The binder covers a largely nonpolar surface on a 2OG-Fe(II) oxygenase family protein from Corynebacterium belfantii, spanning a helical stretch and neighboring strands and loops. All structures and binding effects described here come from computation, and none from measurement at the bench.

Target sequence: MTQITTWSEERWALRSDNSVALVDKQEFEATPASLRFSYSDSLRAGVEPALAVRDLLSGIRSRDVADAFSHAYGSKIEYKSSDVARYRYGHYLRRHADTFADRVFGVLTFLSPDWSHSHGGELVVEAPDGSVDCIAPEPGALAMLPIQPGFQHLVSRIRTSDWVRFSVASHFSKGESDFSKADAGEII

Starting binder, a 63-residue minibinder: MRVVVVNVRKAPRRLKRLYLEFLEKAAERAKEEGPGGDPDDPAAAIVAFAERLKEEVEKEEEE

Predicted structure:
Amino acid sequence: MTQITTWSEERWALRSDNSVALVDKQEFEATPASLRFSYSDSLRAGVEPALAVRDLLSGIRSRDVADAFSHAYGSKIEYKSSDVARYRYGHYLRRHADTFADRVFGVLTFLSPDWSHSHGGELVVEAPDGSVDCIAPEPGALAMLPIQPGFQHLVSRIRTSDWVRFSVASHFSKGESDFSKADAGEII
Amino acid sequence: MRVVVVNVRKAPRRLKRLYLEFLEKAAERAKEEGPGGDPDDPAAAIVAFAERLKEEVEKEEEE
Repeated sequence: MTQITTWSEERWALRSDNSVALVDKQEFEATPASLRFSYSDSLRAGVEPALAVRDLLSGIRSRDVADAFSHAYGSKIEYKSSDVARYRYGHYLRRHADTFADRVFGVLTFLSPDWSHSHGGELVVEAPDGSVDCIAPEPGALAMLPIQPGFQHLVSRIRTSDWVRFSVASHFSKGESDFSKADAGEII
Repeated sequence: MRVVVVNVRKAPRRLKRLYLEFLEKAAERAKEEGPGGDPDDPAAAIVAFAERLKEEVEKEEEE
């Protein structure tokens, strides 16, 4: 049986204060841009991805990967979760900071071949000192996003309809971390 | 360690090798199960990623 990854639906999200609301496309487009948060497809928890994606996720969550990060970071690092995301024409993620208290960084794995500058979908990371990294979403790129005060990031709009941006955003935390009550659904 | 932005091309060799191991397994699975080239199928994208990363690792080992 051929396995096909199923996307639950296009996500149209608005963000105000500490909440994220899913809305339909019409409401999203009628809302001022300052409240628009994201515009992407997402693989949700409870949806079984294709076996190859499961193998990828199993590798990312392995003890060996967490140990490599723990060694480099200087303290115990644990895998927490992954989001598998698809950005199609017109999709983007607005500039924001991740606010989850228990996470230390996210790791982005980019899975879309044949990227060119005309496609868009760059990951832009702004550091507290004002420096900016713009990361092309090419196969073989692996970005680490700090989840710390003063960092912000965005995904630039996809500009063509004949290319899609696939990514896996995997989040890591310090061992024995507790989640805060201010958690919001943030997708990278 | 300070938190830094990491590109696979600049990542420590140990991390690249770990990634390549599980990406190759995932790529083999994707080749067995599905048609290649479907832009809406992330399994095909995994095959492309594994092939690109393998090329990068091989270039580094030749240096």

At the start, the binder's N-terminal segment forms backbone hydrogen bonds with target L142 and A143. Its first helix lies along the target from L51 to D64, and its second reaches target V53, L111, P113 and P139. Each variant is compared with the incumbent, the best design so far. Swaps always refer to binder residues.

## Variant 1

The change is M1F+Y19F+E33K, and the predicted hold on the target is looser. In the incumbent, binder M1 touches target Y73, Y19 in the first helix meets target L142, and E33 in the connecting loop meets target L51. The swaps add a ring, remove a hydroxyl and reverse a charge. The variant has no reliable placement on the target, so its contacts cannot tell us which matters.

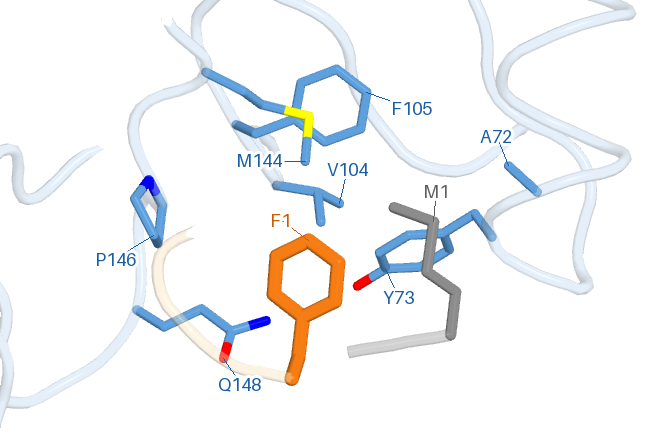
M1F near target Y73, F105 and P146, with the variant laid onto the earlier pose; the old side chain is gray, the new one orange and the target's residues blue. Here and below, any dashes link polar atoms that lie close in one sampled model; only those that persist from model to model count as bonds in the text.

## Variant 2

For V8A+A45V, the computed consequence for complex formation is a loss. Binder V8 rests against target G140, A141 and L142, while A45 in the second helix faces target L111. Shrinking the first could leave a gap and enlarging the second could crowd the interface, but without a trustworthy pose both ideas are conjecture.

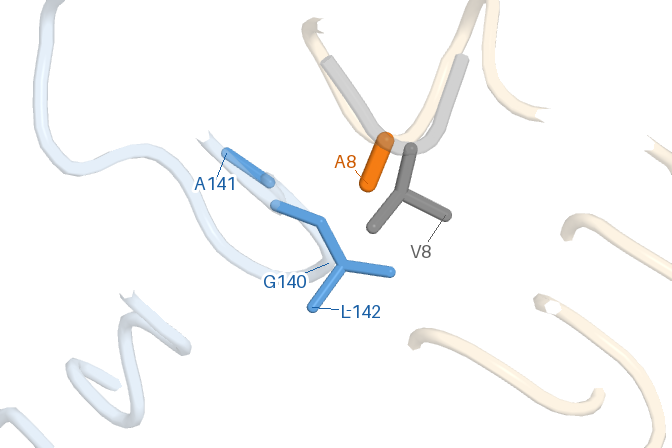
V8A beside target G140, A141 and L142.

## Variant 3

Consider R29Y, which is expected to worsen binding. Binder R29, in the first helix, lies across target L51 and A52 and forms a salt bridge with target D55. Tyrosine has no positive charge to offer that aspartate, a plausible cause, although its own placement is uncertain. The starting design remains the incumbent.

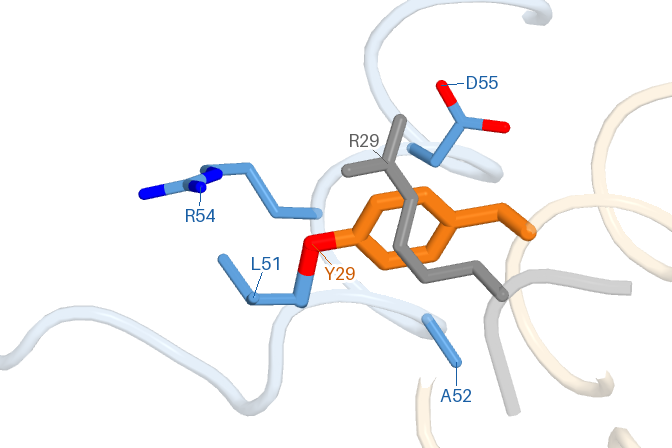
R29Y with target L51, A52, R54 and D55.

## Variant 4

Incorporating R29Q+F49E is predicted to reduce affinity. Glutamine also gives up the charge facing target D55. Binder F49, in the second helix, sits among target T109, L111, P139 and G140, where a glutamate would probably pay to shed its water. No dependable pose emerges, and either swap could be responsible.

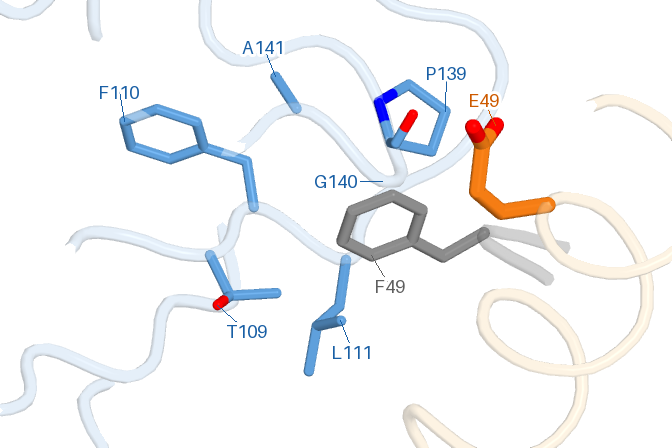
F49E with target T109, L111, P139 and G140.

## Variant 5

Under V8A+E33A+F49E, modelled affinity goes down. The alanines trim side chains that touched target G140 to L142 and target L51, and a charge again replaces the ring near target L111. The complex is too uncertain to inspect. F49E has now appeared in both this loss and the previous one, which is suggestive, but never alone.

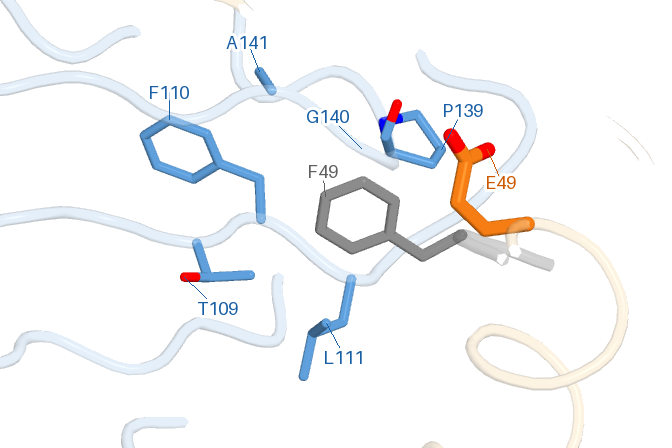
F49E among target residues T109 to L111 and P139 to A141.

## Variant 6

With F22Y+P39R+A48P, the binder's predicted grip loosens. Binder F22 lies on target L56, G59 and I60, a greasy patch with little for a hydroxyl to bond to. Binder P39 only grazes target V164 and F166, and A48 meets target P113. Proline at 48 could disrupt the second helix, but no credible pose is available to show it.

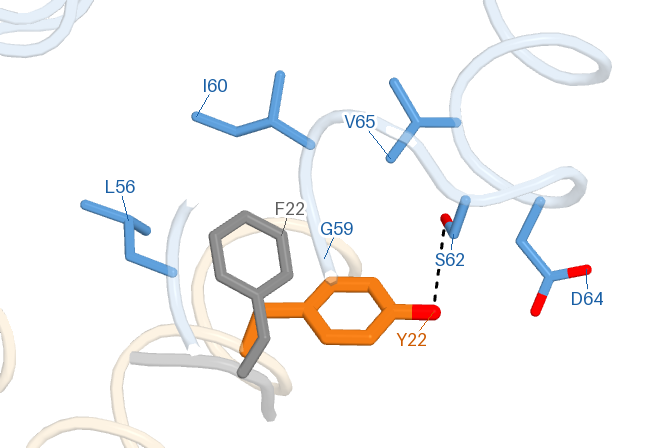
F22Y near target L56, G59 and I60.

## Variant 7

For L15V, the computed result is a large gain in complex formation. Binder L15, in the first helix, hardly reaches target L142, whereas valine nestles against target A68 and F69. The whole binder shifts: its R2 gains a backbone hydrogen bond to target K174 and its V4 meets target Y73 and F105, while its F22 leaves target L56 and I60 and its P42 leaves target F166.

A shorter side chain can make more contact, apparently by letting the partners settle differently. L15V, the only swap here, earns the credit and enters the incumbent.

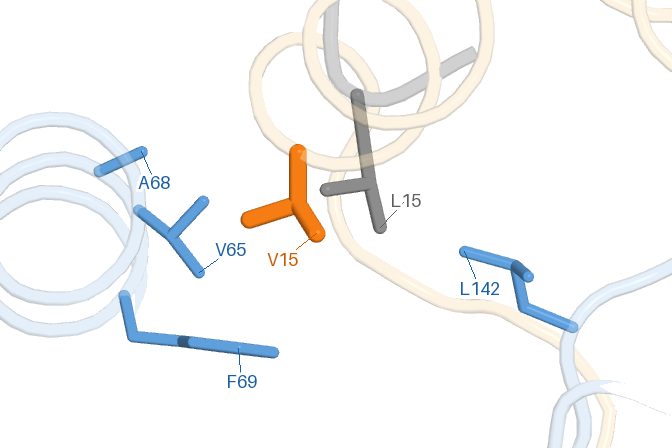
L15V with target V65, A68, F69 and L142.

## Variant 8

Consider K16A+A48V, which the prediction says worsens binding. Binder position 16 just brushes target L142 before and after. Valine at 48 turns a marginal contact with target P139 into packing against P113 and P139. However, the binder moves, gaining contacts through its P42 and I46 but losing those just made by its R2 and V4. That trade may explain the loss, though neither swap is isolated.

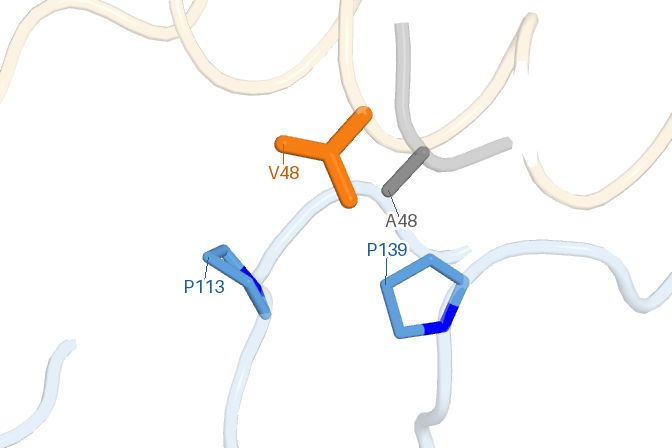
A48V beside target P113 and P139.

## Variant 9

Incorporating P39F+A43N+A45G is expected to boost affinity. All lie in the second helix. Binder position 39, previously without a steady contact, now lays a ring against target D162, W163 and V164, while N43 skims target A52. Binder A45 touched target L111 to P113; glycine instead forms a backbone hydrogen bond with L111, perhaps because losing the methyl allows a closer approach.

Binder F22 also regains target L56 and I60. The swaps share the credit and all carry forward.

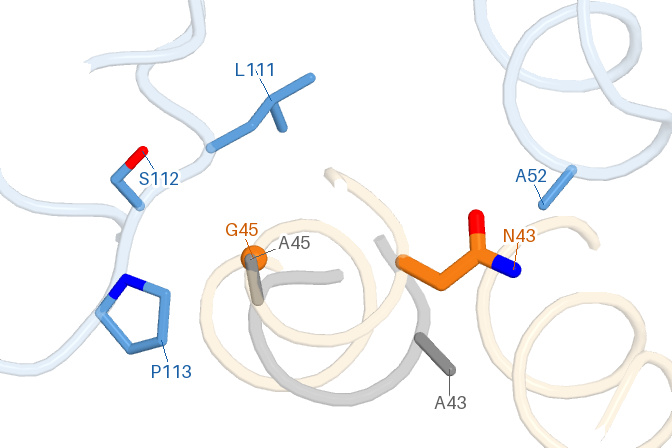
A45G and A43N with target A52, L111, S112 and P113.

## Variant 10

Under D38E, predicted affinity holds about steady. Neither acid, near the start of the binder's second helix, keeps a consistent contact with the target. An extra methylene with the same charge seems to matter little here, and the incumbent keeps D38.

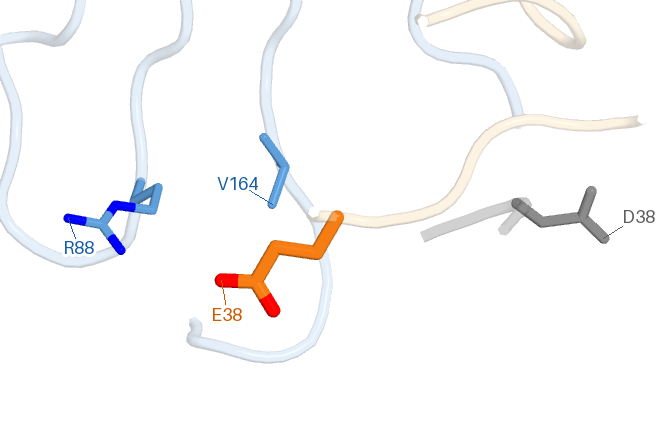
D38E near target R88 and V164, with the old binder laid onto the new pose.

## Variant 11

The change is V4A+F22I+R52K, and the modelled hold is neither appreciably tighter nor looser. Binder A4 loses valine's contact with target Y73 and the backbone hydrogen bond to Q148. Binder I22 keeps target L56 and G59 but misses I60, and K52 stays by target P139 without arginine's hydrogen bond. New hydrogen bonds elsewhere, including binder R14 to target H71, may compensate. The incumbent stands.

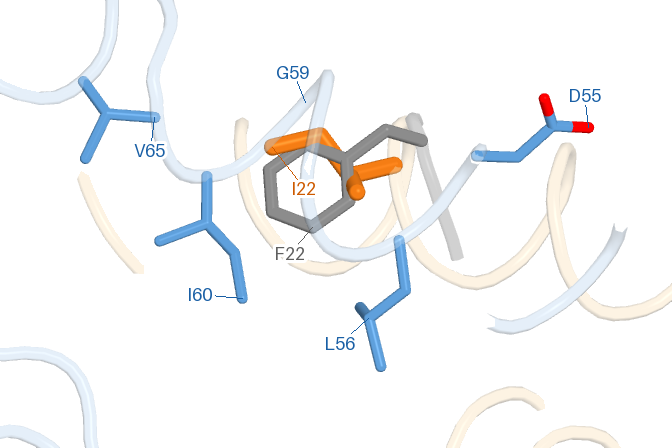
F22I with target L56, G59, I60 and V65.

## Variant 12

For R14L+L18Y+F39D, the prediction is essentially no difference in complex formation. In the first helix, binder L14 touches target A68 as arginine did, and Y18 keeps target D64 while exchanging V65 for A68. Binder D39 gives up the ring's contacts with target D162 to V164, so those appear dispensable, or are offset by gains such as binder V6 against target Y73. Nothing carries forward.

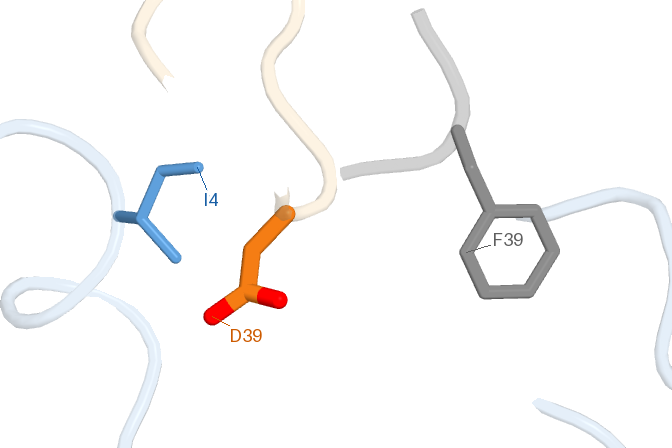
F39D near target I4, with the old binder laid onto the new pose.

## Variant 13

Consider P42M+A48I, which is predicted to improve binding. Binder M42 meets the same target residues as proline did, W7, L111 and F166, and its flexible nonpolar chain may fit them better. Binder I48 adds target P113 to the existing contact with P139. Valine reached both in variant 8, which lost, so that contact alone guarantees nothing.

Elsewhere, binder A26 gains target A52, and binder E33 and P35 gain target A50. Both swaps join the incumbent, their separate contributions unknown.

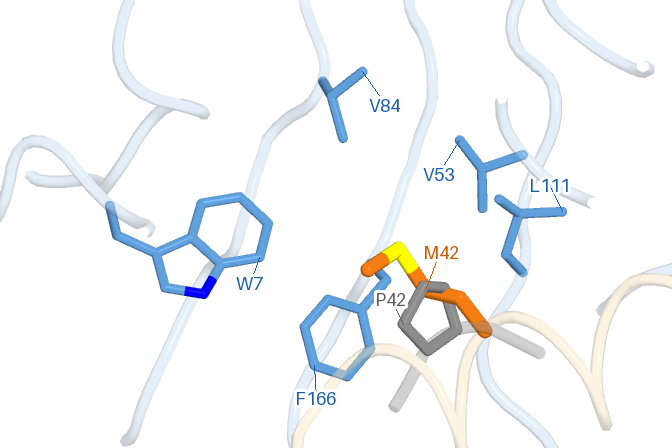
P42M with target W7, V53, V84, L111 and F166.

## Variant 14

Incorporating V15S+A44L is expected to reduce affinity sharply. Serine at binder position 15 loses valine's hold on target A68 and F69, while L44 firms up a faint contact with target P113. The binder shifts, and its R2 and V4 lose their backbone hydrogen bonds to target K174 and Q148. Together with variant 7, this suggests that position 15 needs a compact nonpolar group, though A44L may contribute.

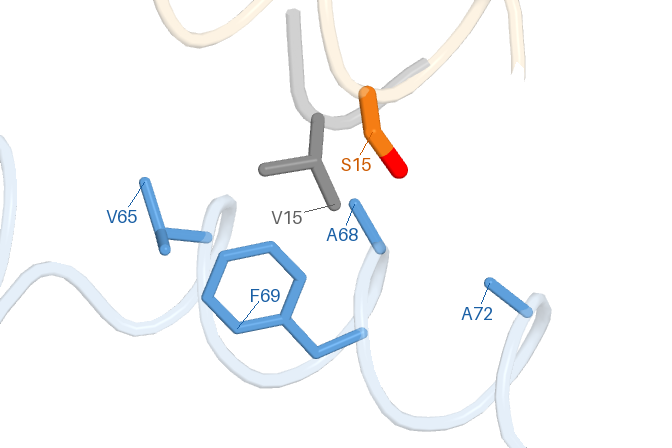
V15S with target V65, A68, F69 and A72.

## Variant 15

Under P12L+L18W+E33W, computed affinity falls steeply. Binder P12, just before the first helix, sits against target F69, A72 and Y73; leucine keeps only F69 of these and reaches L142. Binder W18 loses target V65, and W33 cannot reproduce glutamate's hydrogen bonds to the backbone of target L51 and A52. The pose moves, again breaking the bonds from binder R2 and V4. The added bulk may be hard to accommodate, but no single swap can be blamed.

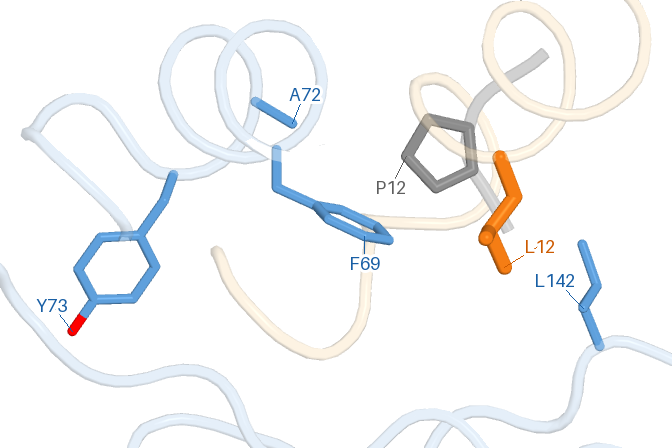
P12L with target F69, A72, Y73 and L142.

## Variant 16

The change is P35R, and the predicted hold stays about the same. In the binder's connecting loop, arginine keeps proline's contact with target A50 and adds a hydrogen bond to the backbone of target P49. That bond brings no clear benefit, possibly because it costs the long side chain its freedom. The incumbent keeps P35.

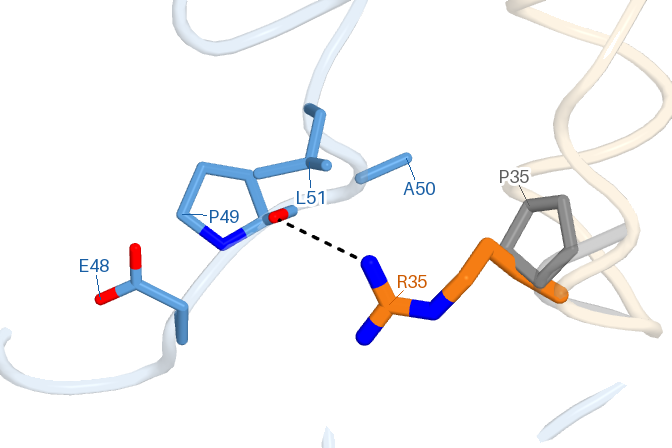
P35R beside target E48, P49, A50 and L51.

## Variant 17

For F39L+R52K, the modelled consequence is a loss in complex formation. In this incumbent, binder F39 has settled against target T6, P49, A50 and V53, whereas leucine scarcely reaches A50. Binder K52 stays on target G140 but loses the hydrogen bond to P139, and binder A26, E33 and P35 lose their recent gains.

R52K was part of a tie in variant 11, which points tentatively toward F39L. Yet the ring was also removed in the tie of variant 12, so any value it has probably depends on its new location.

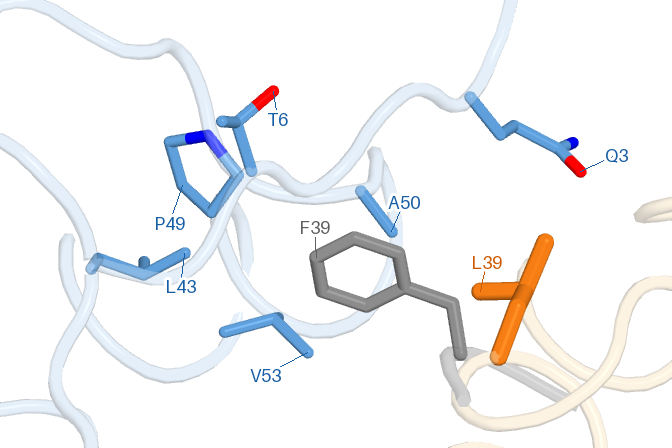
F39L with target T6, P49, A50 and V53.

## What the target wants

The best design is variant 13, which carries L15V+P39F+P42M+A43N+A45G+A48I. It has a confidently modelled interface and is predicted to bind far better than the start.

Final binder: MRVVVVNVRKAPRRVKRLYLEFLEKAAERAKEEGPGGDFDDMNAGIVIFAERLKEEVEKEEEE

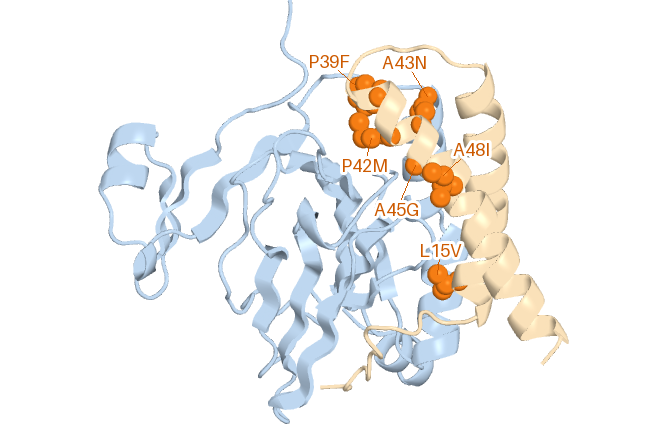
The whole final complex, with the target pale blue, the binder pale orange and side chains that differ from the start as orange spheres.

The predictions most clearly favor a compact nonpolar side chain, valine, at binder position 15 against target A68 and F69. Nearby, binder P12 meets target F69, A72 and Y73, and the N-terminal segment lies along the target's strands, with backbone hydrogen bonds from binder R2, V4 and V8 to target K174, Q148 and M144. Both large losses involve a shifted pose that breaks the R2 and V4 bonds.

With less certainty, since these swaps came in groups, the predictions favor nonpolar side chains at binder 22 against target L56, at 42 against target W7, L111 and F166, and at 48 against target P113 and P139. They also favor glycine at 45, and aromatic rings at 39 by target P49 and V53 and at 49 by target P139 to L142. Among polar contacts, they favor keeping binder R29 paired with target D55, and binder E33 bonded to the backbone of target L51 and A52.

The changes to avoid, by the same predictions, are leucine or serine at binder 15, loss of the positive charge at 29, an acid at 49, proline at 48, and combined extra bulk at 12, 18 and 33.